# Substitutions in a minibinder against a MarR-type protein

The binder covers a largely helical surface of an HTH marR-type domain-containing protein from Actinomycetes, where exposed nonpolar side chains lie among charged ones beside a short loop.

Target sequence: MEVTALSTDEESAWRSYLRSHALLTRTLDAELRAEHGMTLLTYDALVQLSEAPGQAMYMRNLAAALLYSASGLTRIVDGLEKAGYAERRIDPANRRATLVTLTPEGMQALRAAWPTHVRGVRGHFARYLGDGEAPVLHRVLAAVAEDLETTPA

The starting design is a helical minibinder of 90 residues: SDEEKERKKLIKRLKYRLLYHLWIFEPFGGRASEEEAEELEEELEEIIEFYKKFEDSSDEEIEELAEELEERLNELSQGEVFKRLQRGLR

Every structure and binding outcome here is predicted, and none has been measured. Each variant makes one substitution in the best design so far and is compared with it, and only substitutions that rank better are carried forward.

1. Arginine 90 to asparagine changes the binder's last residue, which forms salt bridges with target Asp44 and Glu51, rests against Val47 and hydrogen-bonds through its backbone to His117. The variant ranks worse. Asparagine only grazes Asp44 and His117, probably because a short, neutral side chain has neither the reach nor the charge for this acidic patch.

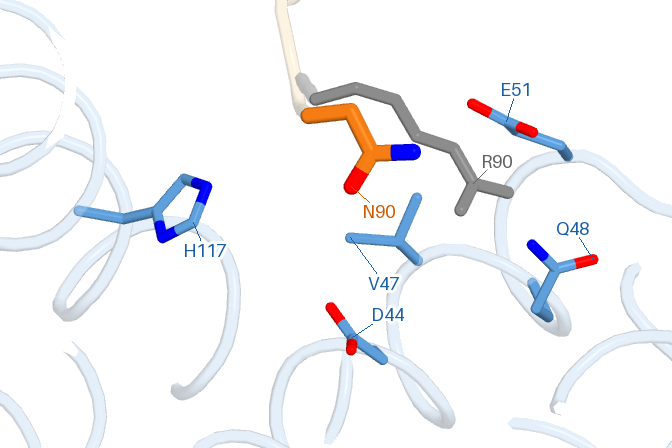
Arginine 90 to asparagine, with the old side chain gray, the new one orange, and target Asp44, Val47, Glu51 and His117 blue. Each close-up shows one of several predicted models, with close polar atoms joined by dashes; the text follows the consensus of the predictions, so the two can differ.

2. Glutamate 26 to aspartate shortens a side chain in the binder's first helix that just brushes target Arg111. Predicted binding is reduced. Aspartate makes no lasting contact, and the surrounding interface shifts: binder Phe28 and Gly88 let go of target Trp114, while binder Arg31 moves against it. The cost may therefore be indirect.

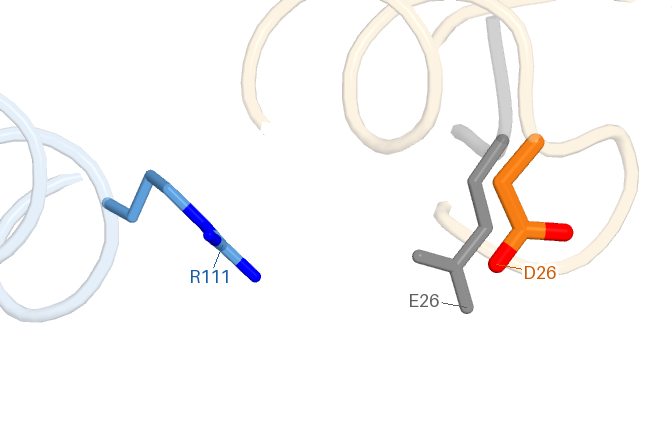
Glutamate 26 to aspartate, beside target Arg111.

3. Tyrosine 16 to glutamine replaces a first-helix ring that lies against target Pro104 and Gln108 and hydrogen-bonds to the latter. This variant ranks far worse. Glutamine touches Pro104 and Met107 but loses Gln108, suggesting that a broad ring covers this stretch of helix better than a slender polar chain.

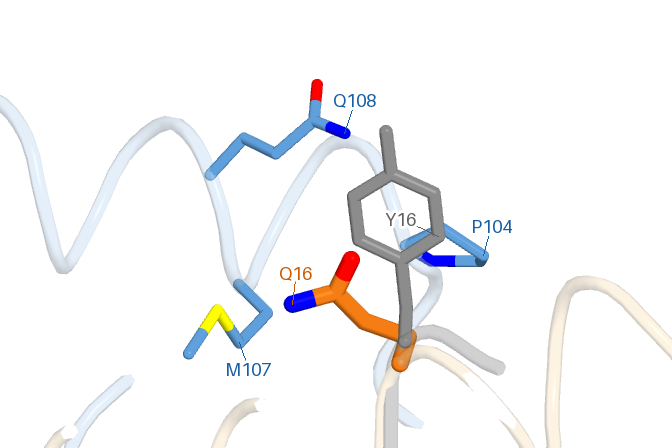
Tyrosine 16 to glutamine, with target Pro104, Met107 and Gln108.

4. Tyrosine 20 to leucine, one turn further along, alters a residue that contacts target Ser50 and Met107 and hydrogen-bonds to Ser50. Predicted binding is sharply reduced. The binder can no longer be placed with confidence, perhaps because branched leucine cannot fill the space of a longer, flat ring.

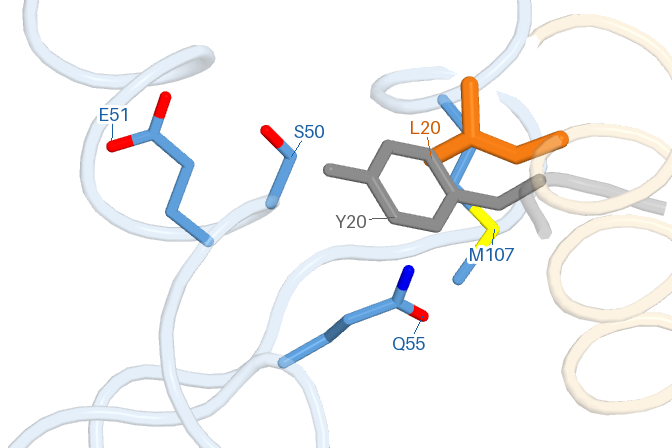
Tyrosine 20 to leucine, near target Ser50 and Met107.

5. Tyrosine 16 to lysine puts a flexible, charged chain in place of the ring against target Pro104 and Gln108. The result ranks far worse. No reliable complex emerges, and as with glutamine, the loss of aromatic packing is a plausible cause.

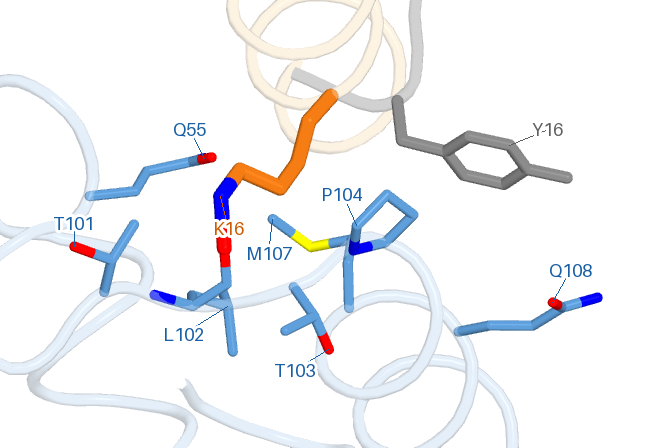
Tyrosine 16 to lysine, among target Pro104, Met107 and Gln108.

6. Glutamate 80 to proline changes a position in the binder's fourth helix that has no persistent contact with the target. Predicted binding is improved, and the substitution is kept. Proline makes no steady contact either, but nearby binder Gln78 now meets target Pro53. Proline restricts the backbone and may set the neighboring helices in a more favorable arrangement.

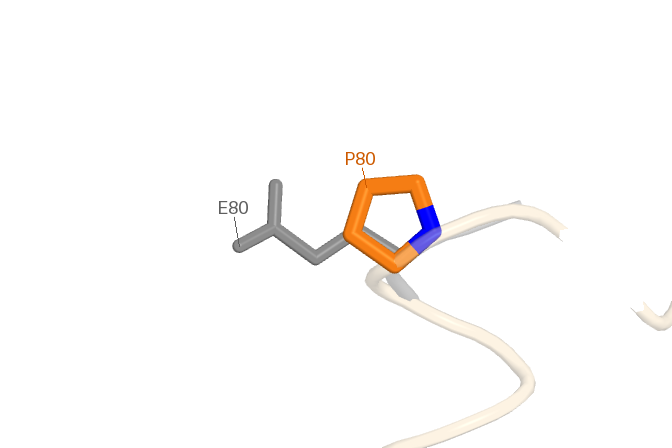
Glutamate 80 to proline, with no target residue close enough to draw.

7. Arginine 17 to glutamine alters a first-helix residue that leans on target Gly54 and hydrogen-bonds to its backbone. The variant ranks worse. Glutamine touches Gln55 instead and lacks the hydrogen bond, so arginine's length probably helps it engage this loop.

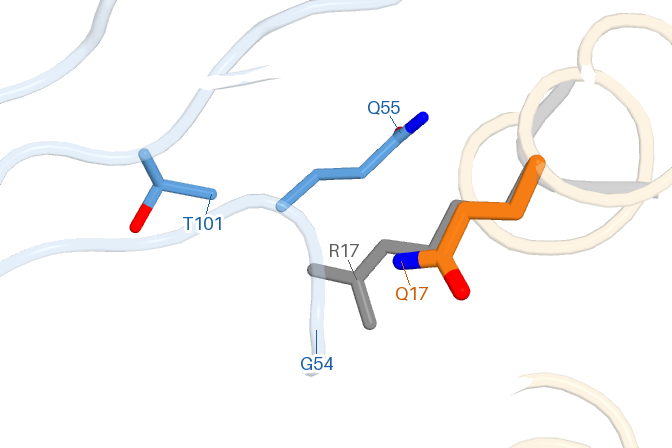
Arginine 17 to glutamine, beside target Gly54 and Gln55.

8. Leucine 89 to alanine trims a fourth-helix residue that sits against target Val47 and hydrogen-bonds through its backbone to Tyr43. Predicted binding falls steeply, and the binder's placement becomes uncertain. Alanine offers the same backbone groups, so the missing hydrophobic bulk is the likelier cause.

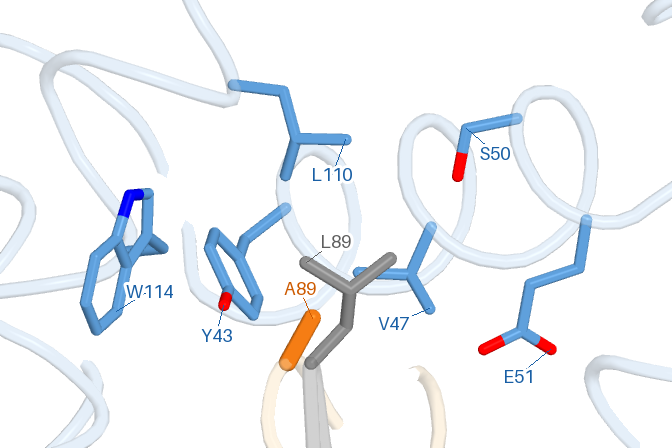
Leucine 89 to alanine, with target Tyr43, Val47 and Trp114.

9. Glutamine 86 to aspartate, in the same helix, replaces a neutral side chain resting on target Glu51. This design ranks far worse and yields no dependable bound model. Repulsion between the new carboxylate and Glu51 is a reasonable explanation, though the shorter reach may also matter.

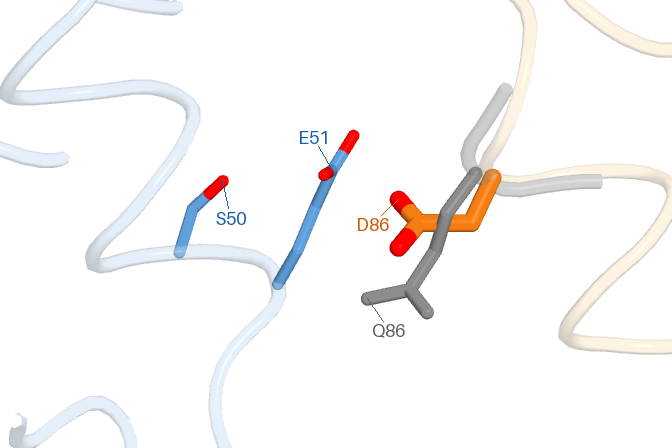
Glutamine 86 to aspartate, near target Ser50 and Glu51.

10. Asparagine 74 to glutamine lengthens a third-helix residue that touches target Pro53 and hydrogen-bonds to the Gly54 backbone. Predicted binding is reduced. Glutamine loses that bond and only skims Pro53, which binder Gln78 also releases. The amide group is the same, so its exact position appears to count.

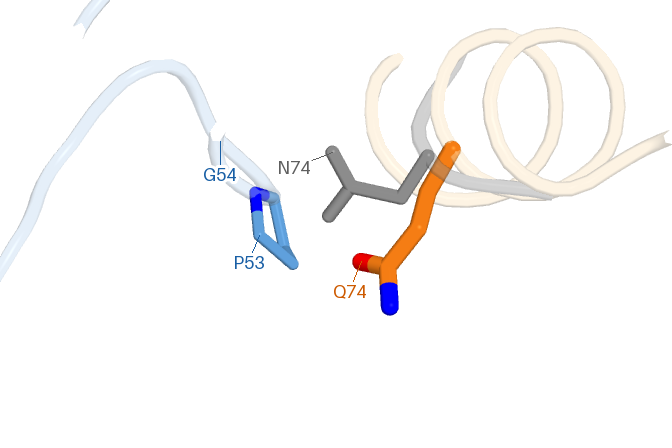
Asparagine 74 to glutamine, beside target Pro53 and Gly54.

11. Arginine 13 to aspartate reverses a first-helix charge that lies close to the likewise positive target Arg89. The variant ranks far worse, with no confidently modelled complex. Simple pairing with Arg89 would suggest the opposite, so the contacts do not explain this. Repulsion from nearby target Glu87, or aspartate's poor fit in helices, could contribute.

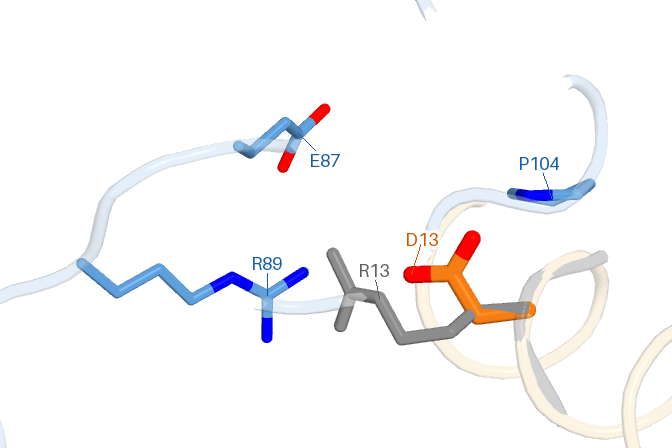
Arginine 13 to aspartate, with target Glu87, Arg89 and Pro104.

12. Glutamate 26 to serine removes the charge that lightly touches target Arg111. Predicted binding is greatly reduced. Serine holds no stable contact, and although new contacts appear elsewhere, binder Tyr20, Phe28 and Asn74 lose their packing on target Met107, Trp114 and Pro53, respectively. Aspartate also dislodges Phe28, so glutamate may help position this part of the binder, but its own faint contact does not account for so large an effect.

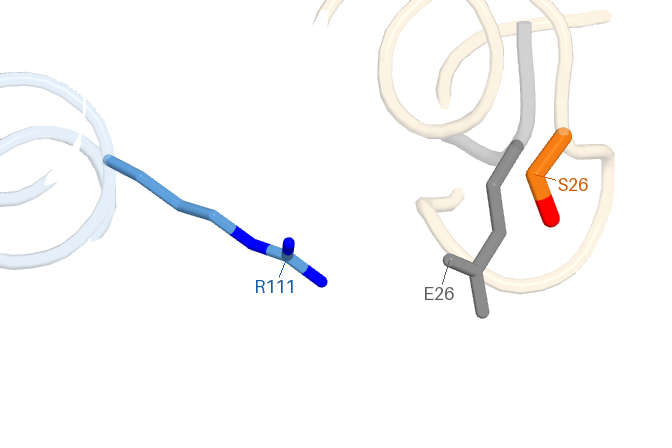
Glutamate 26 to serine, near target Arg111.

13. Tyrosine 16 to arginine exchanges the ring on target Pro104 and Gln108 for a long chain with a flat, charged tip. It ranks far worse, leaving the bound arrangement unresolved. Glutamine, lysine and arginine can all donate hydrogen bonds, which points to the ring as the feature they fail to replace.

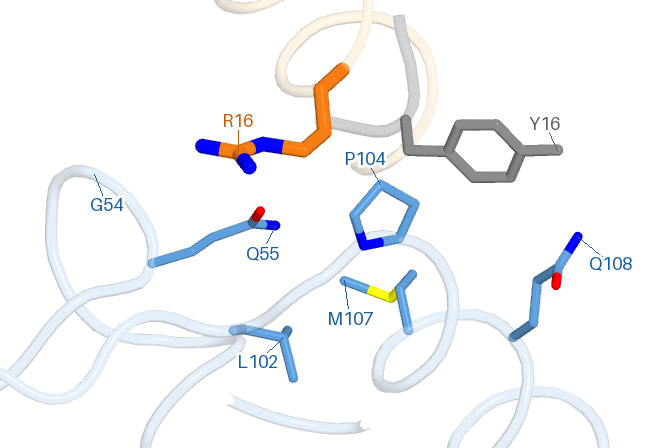
Tyrosine 16 to arginine, with target Pro104, Met107 and Gln108.

14. Arginine 90 to isoleucine puts a nonpolar side chain on the terminal residue, which currently pairs with target Asp44 and contacts Val47 and His117. A large drop in predicted binding follows. Isoleucine keeps the Val47 packing and the backbone bond to His117, but the salt bridge disappears, and binder Gln78 leaves target Pro53. Together with the asparagine variant, this argues for a positive charge here.

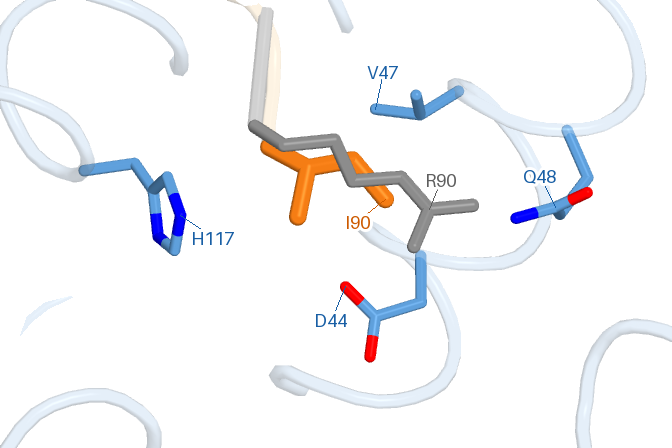
Arginine 90 to isoleucine, among target Asp44, Val47 and His117.

15. Proline 27 to glutamine changes a first-helix residue lying against target Trp114. The variant ranks better and becomes the best design so far. Glutamine touches the same tryptophan, so the contacts offer no explanation. The gain may come from the backbone, since proline lacks the amide hydrogen used in helical hydrogen bonding.

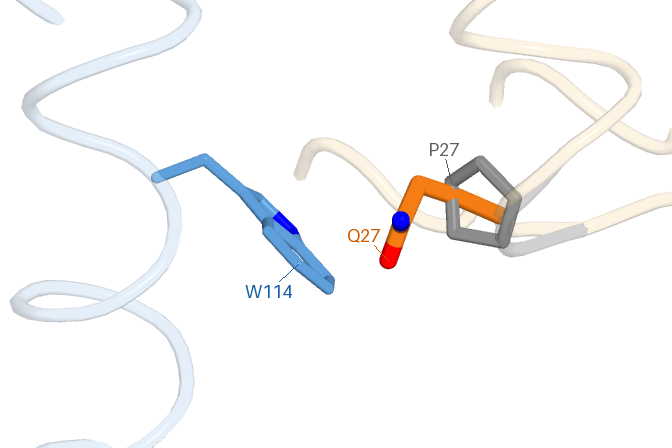
Proline 27 to glutamine, beside target Trp114.

16. Glutamine 78 to tyrosine enlarges a third-helix residue that meets target Pro53 and hydrogen-bonds to the Glu51 backbone. Predicted binding is reduced. Tyrosine still lies on Pro53 but gives up the hydrogen bond, a loss its larger surface apparently cannot offset.

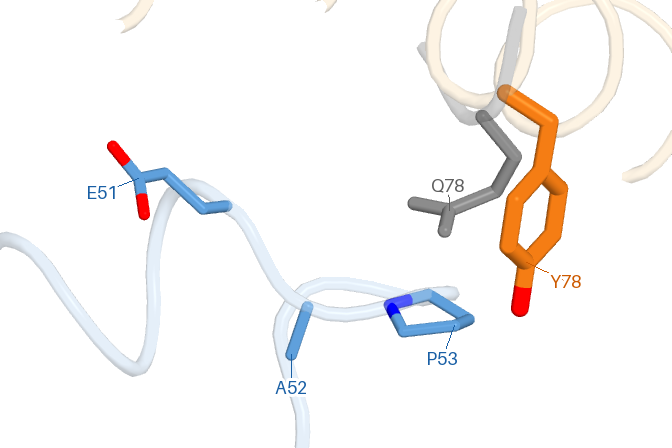
Glutamine 78 to tyrosine, with target Glu51, Ala52 and Pro53.

17. Glutamine 27 to methionine makes the side chain against target Trp114 more hydrophobic. Predicted binding is essentially unchanged, so glutamine stays. Methionine maintains the contact, while binder Tyr16 loses a contact with target Met107. That polar and nonpolar chains serve about equally fits the idea that the earlier gain comes from removing proline.

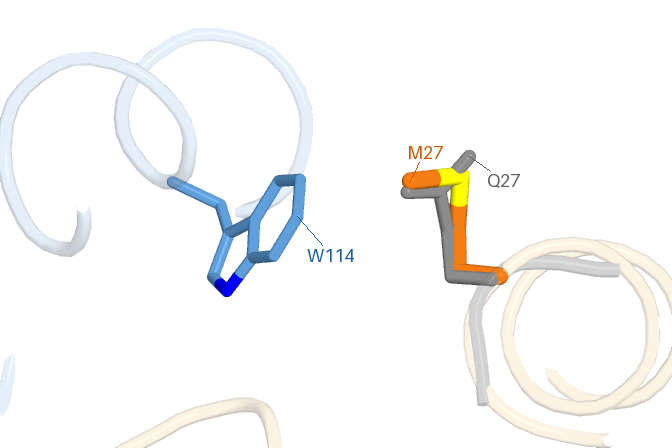
Glutamine 27 to methionine, next to target Trp114.

18. Tyrosine 20 to phenylalanine removes the hydroxyl from a ring that now touches target Ser50 and hydrogen-bonds to it. This variant ranks better and is kept. Phenylalanine nestles among target Ser50, Met107, Leu110 and Arg111. Binder Arg13 gains hydrogen bonds to the target backbone at Gly54, Gln55 and Leu102, while binder Tyr16 loses Met107. Without its hydroxyl, the ring probably settles more fully into a largely nonpolar site, while keeping the shape that leucine lacks.

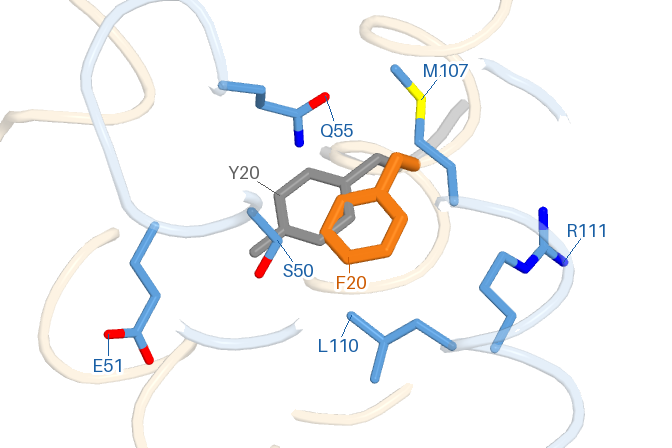
Tyrosine 20 to phenylalanine, among target Ser50, Met107, Leu110 and Arg111.

The best design overall combines glutamate 80 to proline, proline 27 to glutamine and tyrosine 20 to phenylalanine. It ranks far better than the start, and its interface is predicted with confidence.

Final sequence: SDEEKERKKLIKRLKYRLLFHLWIFEQFGGRASEEEAEELEEELEEIIEFYKKFEDSSDEEIEELAEELEERLNELSQGPVFKRLQRGLR

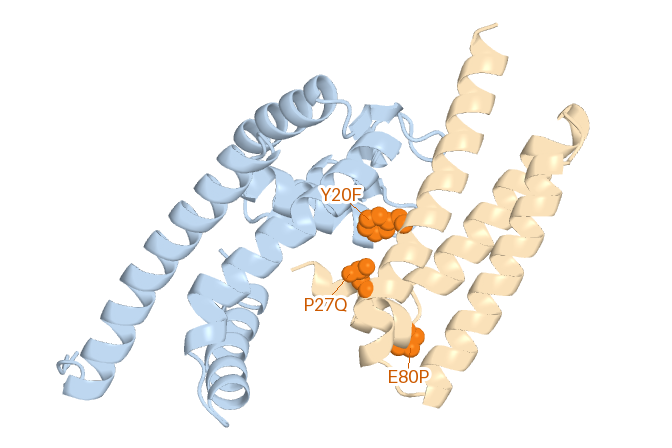
The whole final complex, with the target pale blue, the binder pale orange and the side chains that differ from the start as orange spheres.

Against this target, the predictions favor an aromatic face on the binder's first helix: Tyr16 on target Pro104 and Gln108, and Phe20 beside target Met107 and Leu110. Binder Trp23 and Phe28 extend that face to target Trp114, and binder Lys9 and Lys12 pair with target Glu87 and Glu105, though these positions are untested. At the binder's tail, the predictions favor a bulky hydrophobic Leu89 on target Val47, a positive Arg90 by target Asp44 and Glu51, and a neutral Gln86. The target backbone from Glu51 to Gln55 appears to suit hydrogen-bond donors of matching reach, supplied by binder Arg13, Arg17, Asn74 and Gln78.

The predictions also prefer proline at binder position 80, glutamine or methionine over proline at 27, and glutamate at 26 despite its faint contact. They disfavor nonaromatic replacements at 16 and 20, aspartate at 13 or 86, trimming Leu89, neutralizing Arg90, and resizing the side chains that hydrogen-bond to the target's backbone.